# Editing a minibinder against tetratricopeptide repeat protein 30

Target, tetratricopeptide repeat protein 30: MPPRLEEELDPVTLHNQALINMDSNPSDGFAKLQYLLSQNPFPPETFSNLLLLYCKYEYYDLAADVLAENAHLTYKYLTQYLYDYIDALITQQTAPMDAYNKFEAISNEQINELRRLTKRMNEIRDGNDELIIQKTAKAYDDTMAKYMPVLMSQAKIYWDMNNYSQVEKIFRKSVEFCSENDIWKLNVAHTLFMQVSNIGQNCFTIII

Starting binder: SIVRRLRRTFRSPILAYIAAAQQIIQQSDDDDEIEEALNDLIAELEDDDDVDDDDRRLLISILELFIEYARQR

Predicted complex (target, then binder):
Amino acid sequence: MPPRLEEELDPVTLHNQALINMDSNPSDGFAKLQYLLSQNPFPPETFSNLLLLYCKYEYYDLAADVLAENAHLTYKYLTQYLYDYIDALITQQTAPMDAYNKFEAISNEQINELRRLTKRMNEIRDGNDELIIQKTAKAYDDTMAKYMPVLMSQAKIYWDMNNYSQVEKIFRKSVEFCSENDIWKLNVAHTLFMQVSNIGQNCFTIII
Amino acid sequence: SIVRRLRRTFRSPILAYIAAAQQIIQQSDDDDEIEEALNDLIAELEDDDDVDDDDRRLLISILELFIEYARQR
């Protein structure tokens, strides 16, 4: 079928259709996002979504190509965090330890912000200003949403080397922020199971 | 106890407790038996002077998560 009829929909509708249908037809979804990116204007999220989806599907060469071909879009459409994260993911494919160091820089920024927000939440906990409490809690959750993928990516680097003691060290570093997170707890447990030799390595363990 | 025997294989106290939990989960299809045995393991852990406080808290938290998981099965 010629794509012209669907591509004549308004850009936001076409962008949303590409995302909704991505799992069932990835090649079509990517084609729509690439088409939108060639248009002017395009939905503001097109560039970041294309890059993140290429990384999700492990098409890292395509993600790298999109970044290189569209370098002029980076400062306008990517946050510093998102650029650094995607760059580190791409780097991981050929230079895992360089990627680890890139993830570490991102991680340290998030850790510093989490500590600042924890201190602020403790200072306002006894106050009655619900708006400030809600805003600070949201900032903490947003920062955790940036921290967790970076932590898991660092853990994945050593996991792929079968170095489970180093994965354990990475997770222990994060206990300050993650100790009540069930997914984190399961990943810690899984890491410990892998260090237990040969017996039951495949039982009820959740990865990511 | 099972943990004392497993410490001959696993010098880390954490790994010995994790290995014990693994055996408990693998050796039974009865979720009530698993829950009871994991609670017994937690009780043993609470009295184990060889485990530092941070490791004890982490292990208890993991074992309690496994108990919750067994109840949902």
């Amino acid at each position: 079928m010629p794509p012209r009829l669907e591509e004549e929909l308004d850009p936001v509708t076409l962008h949303n259709q590409a995302l909704i249908n991505m799992d069932s037809n990835p090649s079509d979804g990517f084609a729509k996002l690439q088409y939108l990116l060639s248009q002017n204007p395009f939905p503001p999220e097109t560039f970041s979504n294309l890059l993140l989806l290429y990384c999700k599907y492990e098409y890292y060469d395509l993600a790298a190509d999109v970044l290189a071909e569209n370098a002029h879009l980076t400062y306008k459409y990517l946050t510093q965090y998102l650029y650094d994260y995607i760059d580190a993911l791409i780097t991981q494919q050929t230079a895992p330890m360089d990627a680890y160091n890139k993830f570490e820089a991102i991680s340290n920024e998030q850790i510093n912000e989490l500590r600042r927000l924890t201190k602020r939440m403790n200072e306002i906990r006894d106050g009655n200003d619900e708006l400030i409490i809600q805003k600070t809690a949201k900032a903490y959750d947003d920062t955790m949403a940036k921290y967790m993928p970076v932590l898991m990516s660092q853990a994945k680097i050593y996991w792929d080397m079968n170095n489970y003691s180093q994965v354990e060290k990475i997770f222990r570093k994060s206990v300050e922020f993650c100790s009540e997170n069930d997914i984190w707890k399961l990943n810690v447990a899984h890491t410990l199971f892998m260090q237990v030799s040969n017996i039951g390595q495949n039982c009820f363990t959740i990865i990511i | 106890s099972i943990v004392r025997r497993l410490r001959r294989t696993f010098r880390s106290p954490i790994l010995a407790y994790i290995a014990a939990a693994q055996q408990i989960i693998q050796q039974s299809d009865d979720d009530d038996e698993i829950e009871e045995a994991l609670n017994d393991l937690i009780a043993e852990l609470e009295d184990d002077d060889d485990v530092d406080d941070d490791d004890r808290r982490l292990l208890i938290s993991i074992l309690e998560l496994f108990i919750e998981y067994a109840r949902q099965r």

None of these binders was made or assayed, so every structure and binding effect below is a prediction.

## The contact faces of binder helices 2 and 4

The first candidate, L58→R, was predicted to be severely damaging relative to the starting design. Binder L58, in helix 4, had rested against target W184 and V188, whereas the arginine variant could not be placed reliably on the target. A charged side chain probably suited this nonpolar patch poorly, and the starting design remained the current lead.

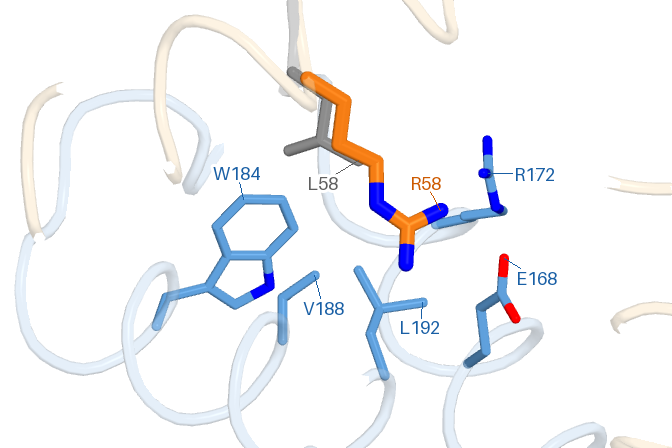
L58→R laid onto the earlier pose, with the old side chain gray, the new one orange and target residues, including W184 and V188, blue. These views use one predicted model apiece and draw its polar contacts as dashes; some don't hold up in repeat predictions, and the text doesn't count them.

I18→Y + A19→D + I62→E + R73→F was also predicted to be highly damaging. In binder helix 2, I18 had touched target L192, F193 and V196, and A19 had met target V196. Binder I62 in helix 4 had lain against target A189, while the terminal R73 had no lasting partner. No dependable complex emerged. Acids on a hydrophobic face were a plausible cause, though no single edit could be blamed.

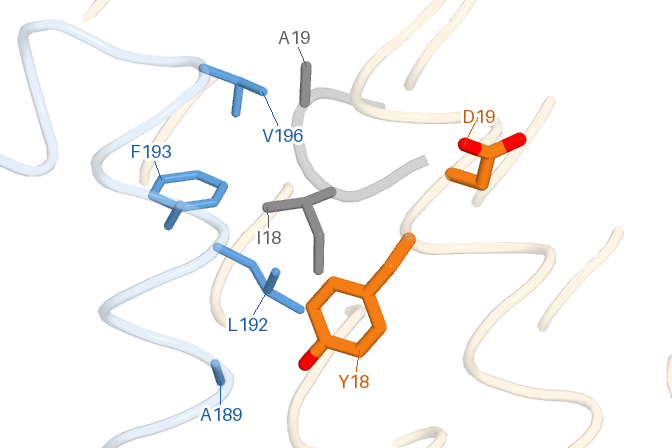
I18→Y and A19→D with target A189, L192, F193 and V196.

Q26→Y was predicted to be tolerated, leaving the current lead in place. Binder Q26, in helix 2, had only grazed target C203, and tyrosine found no consistent partner, so its ring apparently added nothing to the interface.

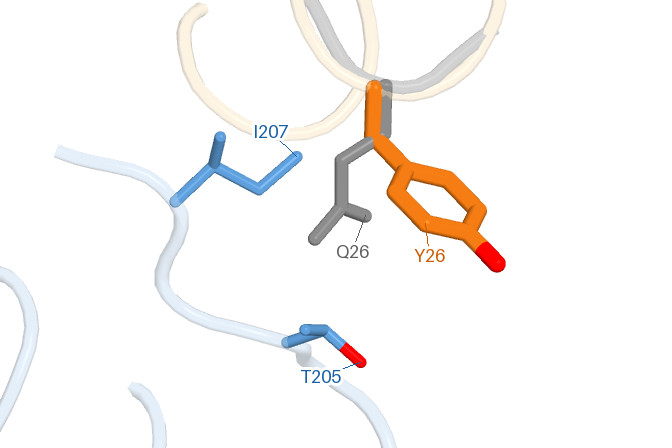
Q26→Y with target T205 and I207, the old binder laid onto the new pose.

The prediction for L15→Q was likewise neutral. Binder L15, in helix 2, had contacted target L192, Q195 and V196, of which glutamine kept only V196. Meanwhile, binder Q22 gained a hydrogen bond to target S197, which may have offset the lost packing. The edit was not carried forward.

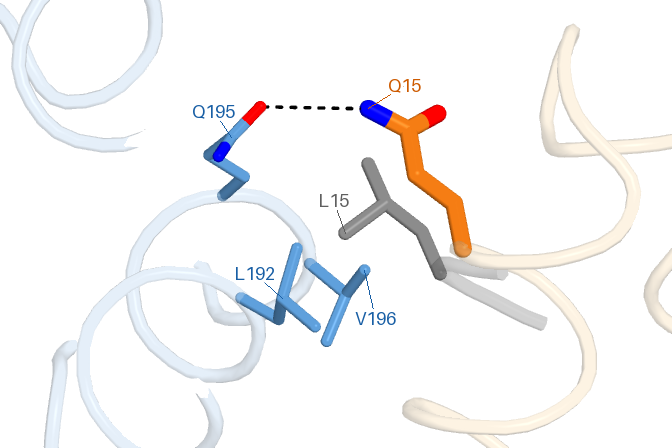
L15→Q beside target L192, Q195 and V196.

L58→Q was predicted to be very damaging. Leucine's fit against target W184 and V188 gave way to a binder with no trustworthy placement. Since uncharged glutamine fared poorly just as arginine had, the likely problem was the loss of a well-fitting hydrophobic side chain, beyond any effect of charge.

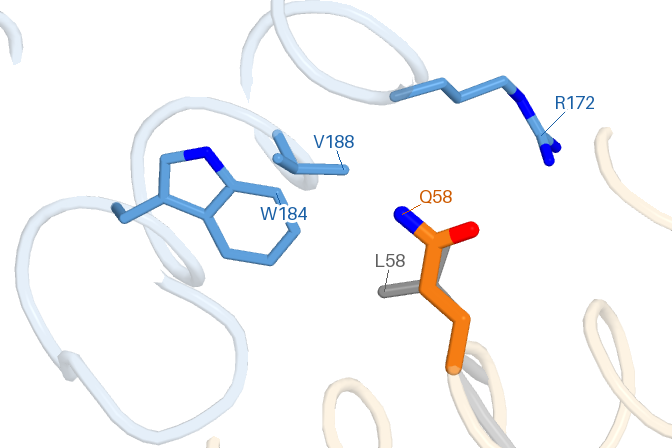
L58→Q laid onto the earlier pose, with target R172, W184 and V188.

With Q26→H, predicted binding was essentially unchanged, and the current lead stood. Histidine gave up glutamine's faint touch on target C203 and formed nothing stable instead, again suggesting a peripheral position.

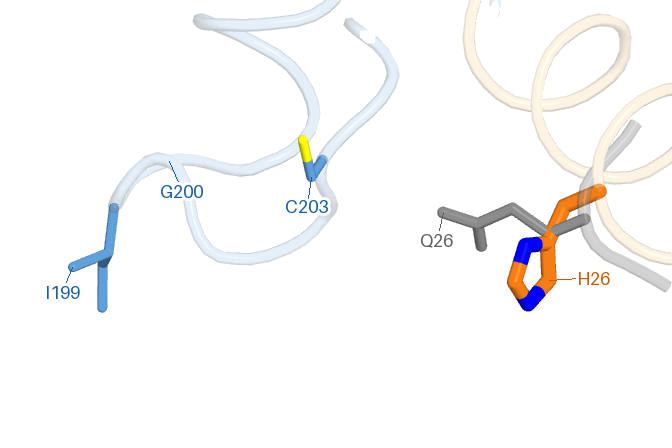
Q26→H with target I199, G200 and C203.

F10→Y + A19→P + D55→S + F66→L was predicted to be damaging. Binder F10, in a loop, and A19 had both leaned on target V196. In helix 4, binder D55 had formed a salt bridge with target R172, and binder F66 had covered target A189 and F193. The candidate's binding mode was uncertain. Proline may have distorted helix 2, and serine cannot form a salt bridge, but the effects could not be separated.

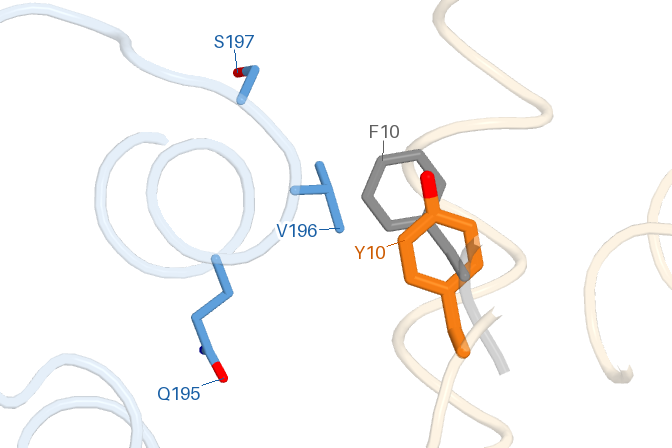
F10→Y near target Q195, V196 and S197.

Q26→N was predicted to be tolerated and was not kept. The shorter amide lost the marginal contact with target C203. Binder E68 also no longer sat near the like-charged target D182, yet this brought no evident benefit.

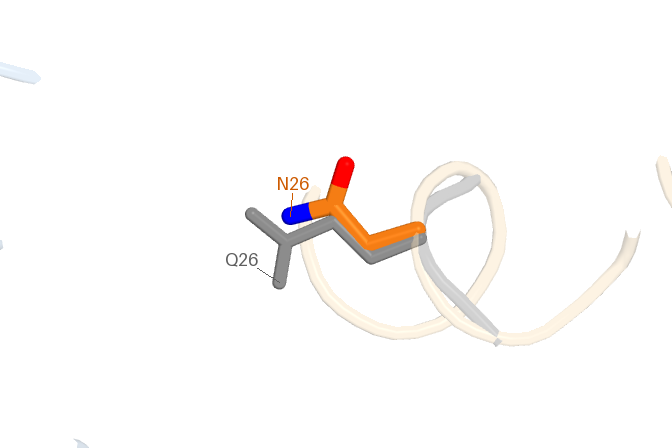
Q26→N, the old binder laid onto the new pose, with no target residue close enough to draw.

The combination Q22→F + E33→D + L65→R + F66→L was predicted to be severely damaging. Binder Q22 in helix 2 and F66 had both met target F193, and binder L65 in helix 4 had nestled against target D182, K185 and L186. Binder E33, in helix 3, had no regular contact. Modelling gave no convincing complex. Arginine near target K185 and L186 could have brought repulsion and poorer packing, although the other edits may have contributed.

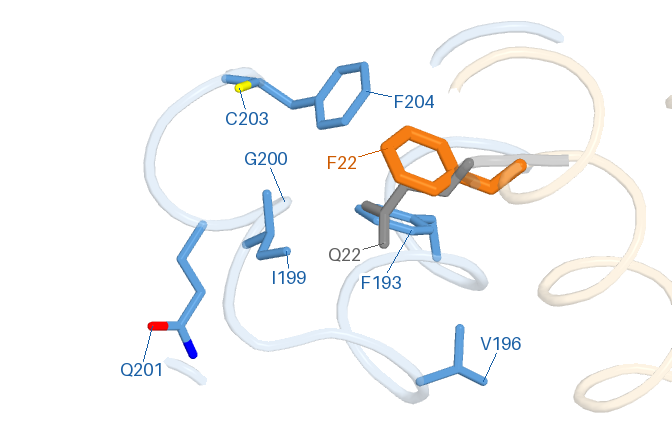
Q22→F with target residues including F193, V196, G200 and C203.

## Around target A189 and F193

I62→V was predicted to be strongly advantageous. Binder I62 had contacted target A189, while valine, shorter by a carbon, met both V188 and A189. Earlier in helix 4, binder D54 and R57 gained packing against target V175, and binder D55 against target R172. The smaller, still hydrophobic side chain may have let the helix settle closer. This candidate became the current lead.

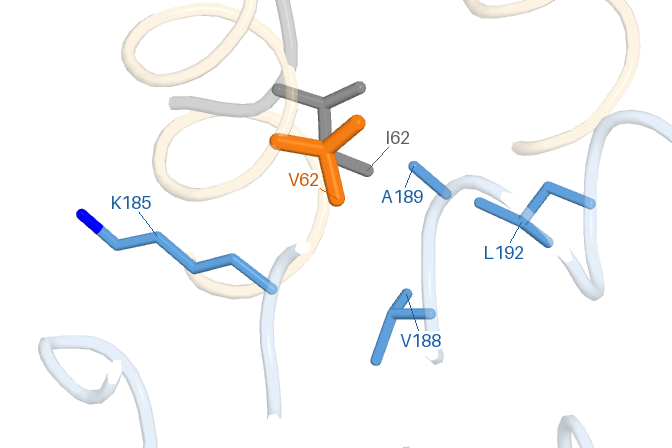
I62→V with target K185, V188, A189 and L192.

Added to that design, F66→L was predicted to be advantageous and was carried forward. Leucine retained target F193 but let go of A189, and binder S61 stopped packing against target S179. These losses did not explain the gain. The same edit had appeared in damaging combinations on the starting design, a reminder that a group's outcome is no verdict on each member.

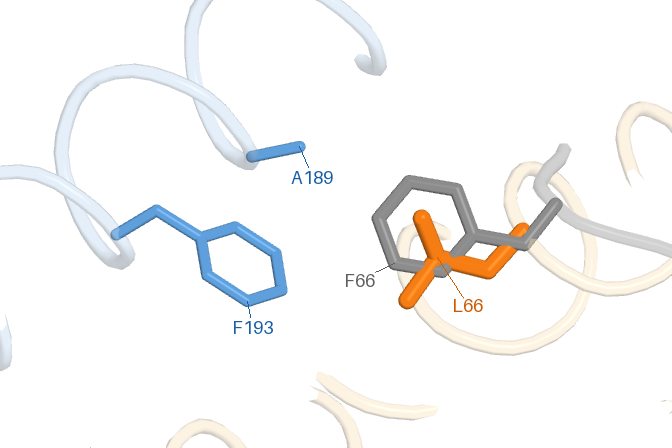
F66→L beside target A189 and F193.

Q22→L was predicted to be damaging, so glutamine stayed. Leucine preserved the contact with target F193 and added V196, but more hydrophobic contact did not mean a better design. Glutamine's ability to form hydrogen bonds may have mattered, though the changed contacts did not establish this.

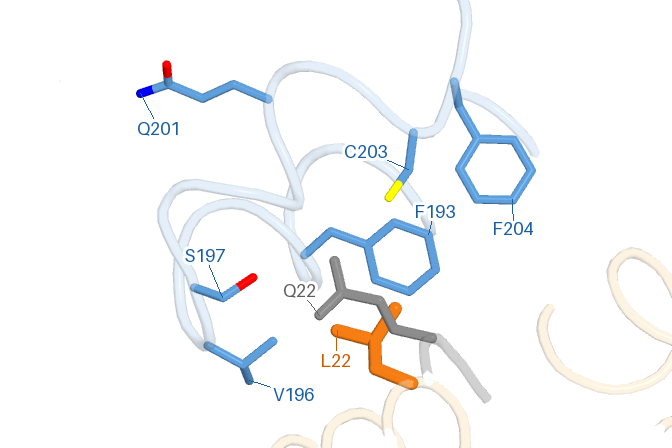
Q22→L with target residues including F193, V196 and S197.

## Along helix 4 and the edges of the interface

N39→Q + R57→K + S61→A + Y69→K was predicted to be advantageous, and the whole set entered the current lead. Binder position 39, in helix 3, had no steady partner before or after. In helix 4, R57 had touched target V175 and E176 and hydrogen-bonded to S179, whereas lysine simply lay against V175 and S179. Binder A61 kept serine's contact with target K185 without its hydrogen bond to the S179 backbone. Binder position 69 switched from target L186 to I207 and I208, which lysine's long aliphatic stem could suit.

Elsewhere, binder R73 reached target I207, and binder Q22 left target F193 to touch C203 and hydrogen-bond to the G200 backbone. Better engagement of the target's C-terminal end may have produced the gain, but no individual edit could be credited.

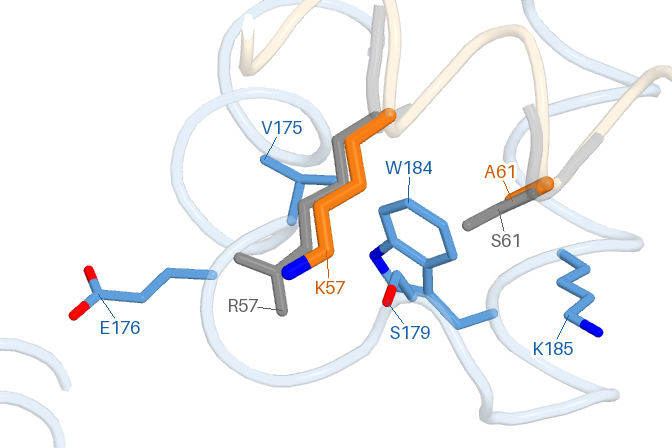
R57→K and S61→A with target V175, E176, S179, W184 and K185.

D52→H was predicted to be tolerated, without displacing the current lead. Binder D52, in the loop before helix 4, had formed a salt bridge with target R172, which histidine merely brushed. Binder D54 and D55 also paired with that arginine in the current lead, perhaps making D52 dispensable.

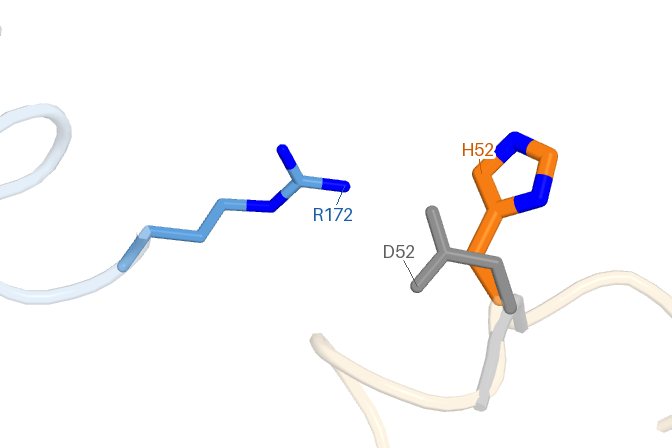
D52→H beside target R172.

D52→Q, too, was predicted to be neutral and was left behind. The salt bridge disappeared, as did binder D55's packing against target R172 and binder Q22's hydrogen bond to target G200. In exchange, binder I14, A19 and Q22 picked up target R172, V196 and F193, respectively. These shifts seemed to balance out.

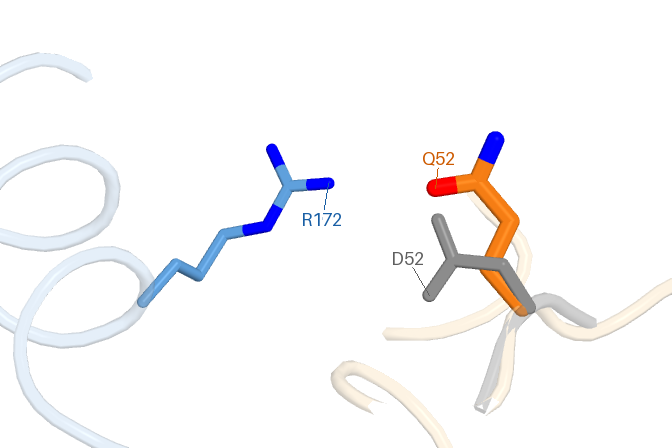
D52→Q with target R172.

S12→G + L15→A + Q22→F + A61→S was predicted to be heavily damaging. Binder S12, in a loop, had skimmed target E168, binder L15 had met target Q195 and V196, and binder A61 had touched target K185. Binder Q22 had hydrogen-bonded to target S197 and G200 while contacting C203. No reliable bound arrangement was found. Losing those hydrogen bonds while trimming L15 offered a possible explanation, though the edits were not tried separately.

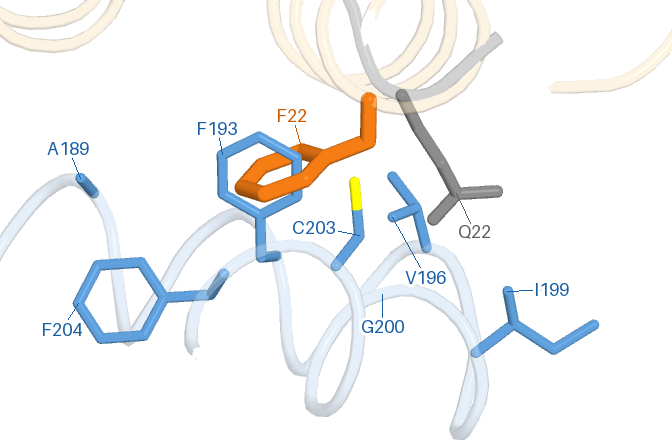
Q22→F laid onto the earlier pose, with target residues including F193, G200 and C203.

## The interface as a whole

The best design carried N39→Q + R57→K + S61→A + I62→V + F66→L + Y69→K. Its interface was modelled with confidence, and it was predicted to be far better than the start.

Final binder: SIVRRLRRTFRSPILAYIAAAQQIIQQSDDDDEIEEALQDLIAELEDDDDVDDDDRKLLIAVLELLIEKARQR

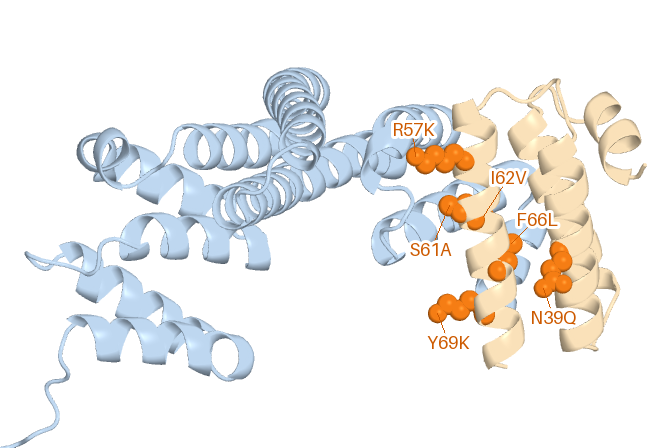
The final complex, with the target pale blue, the binder pale orange and side chains that differ from the start as orange spheres.

The predictions favor a hydrophobic face built from binder helices 2 and 4. Binder F10, I14, L15 and I18 cover the target patch around L192, F193 and V196. In helix 4, the preferred side chains are aliphatic and modest in size: leucine at 58 against target W184 and V188, valine at 62 against target V188 and A189, and leucine at 66 against target F193. Binder L65 rests on target K185 and L186, while binder I25, L66, K69 and R73 gather around target I207.

Around this core, the favored design keeps glutamine at 22 for hydrogen bonds to target S197 and G200, and acidic side chains near target R172, although binder D52 appears replaceable. Binder position 26 accepted every substitution tried, and 15 tolerated glutamine. The predictions argue against polar or charged residues at binder position 58 and leucine at 22. Less certainly, because these appeared only in combinations, they also discourage phenylalanine at 22, proline within helix 2 and new charges on the hydrophobic face.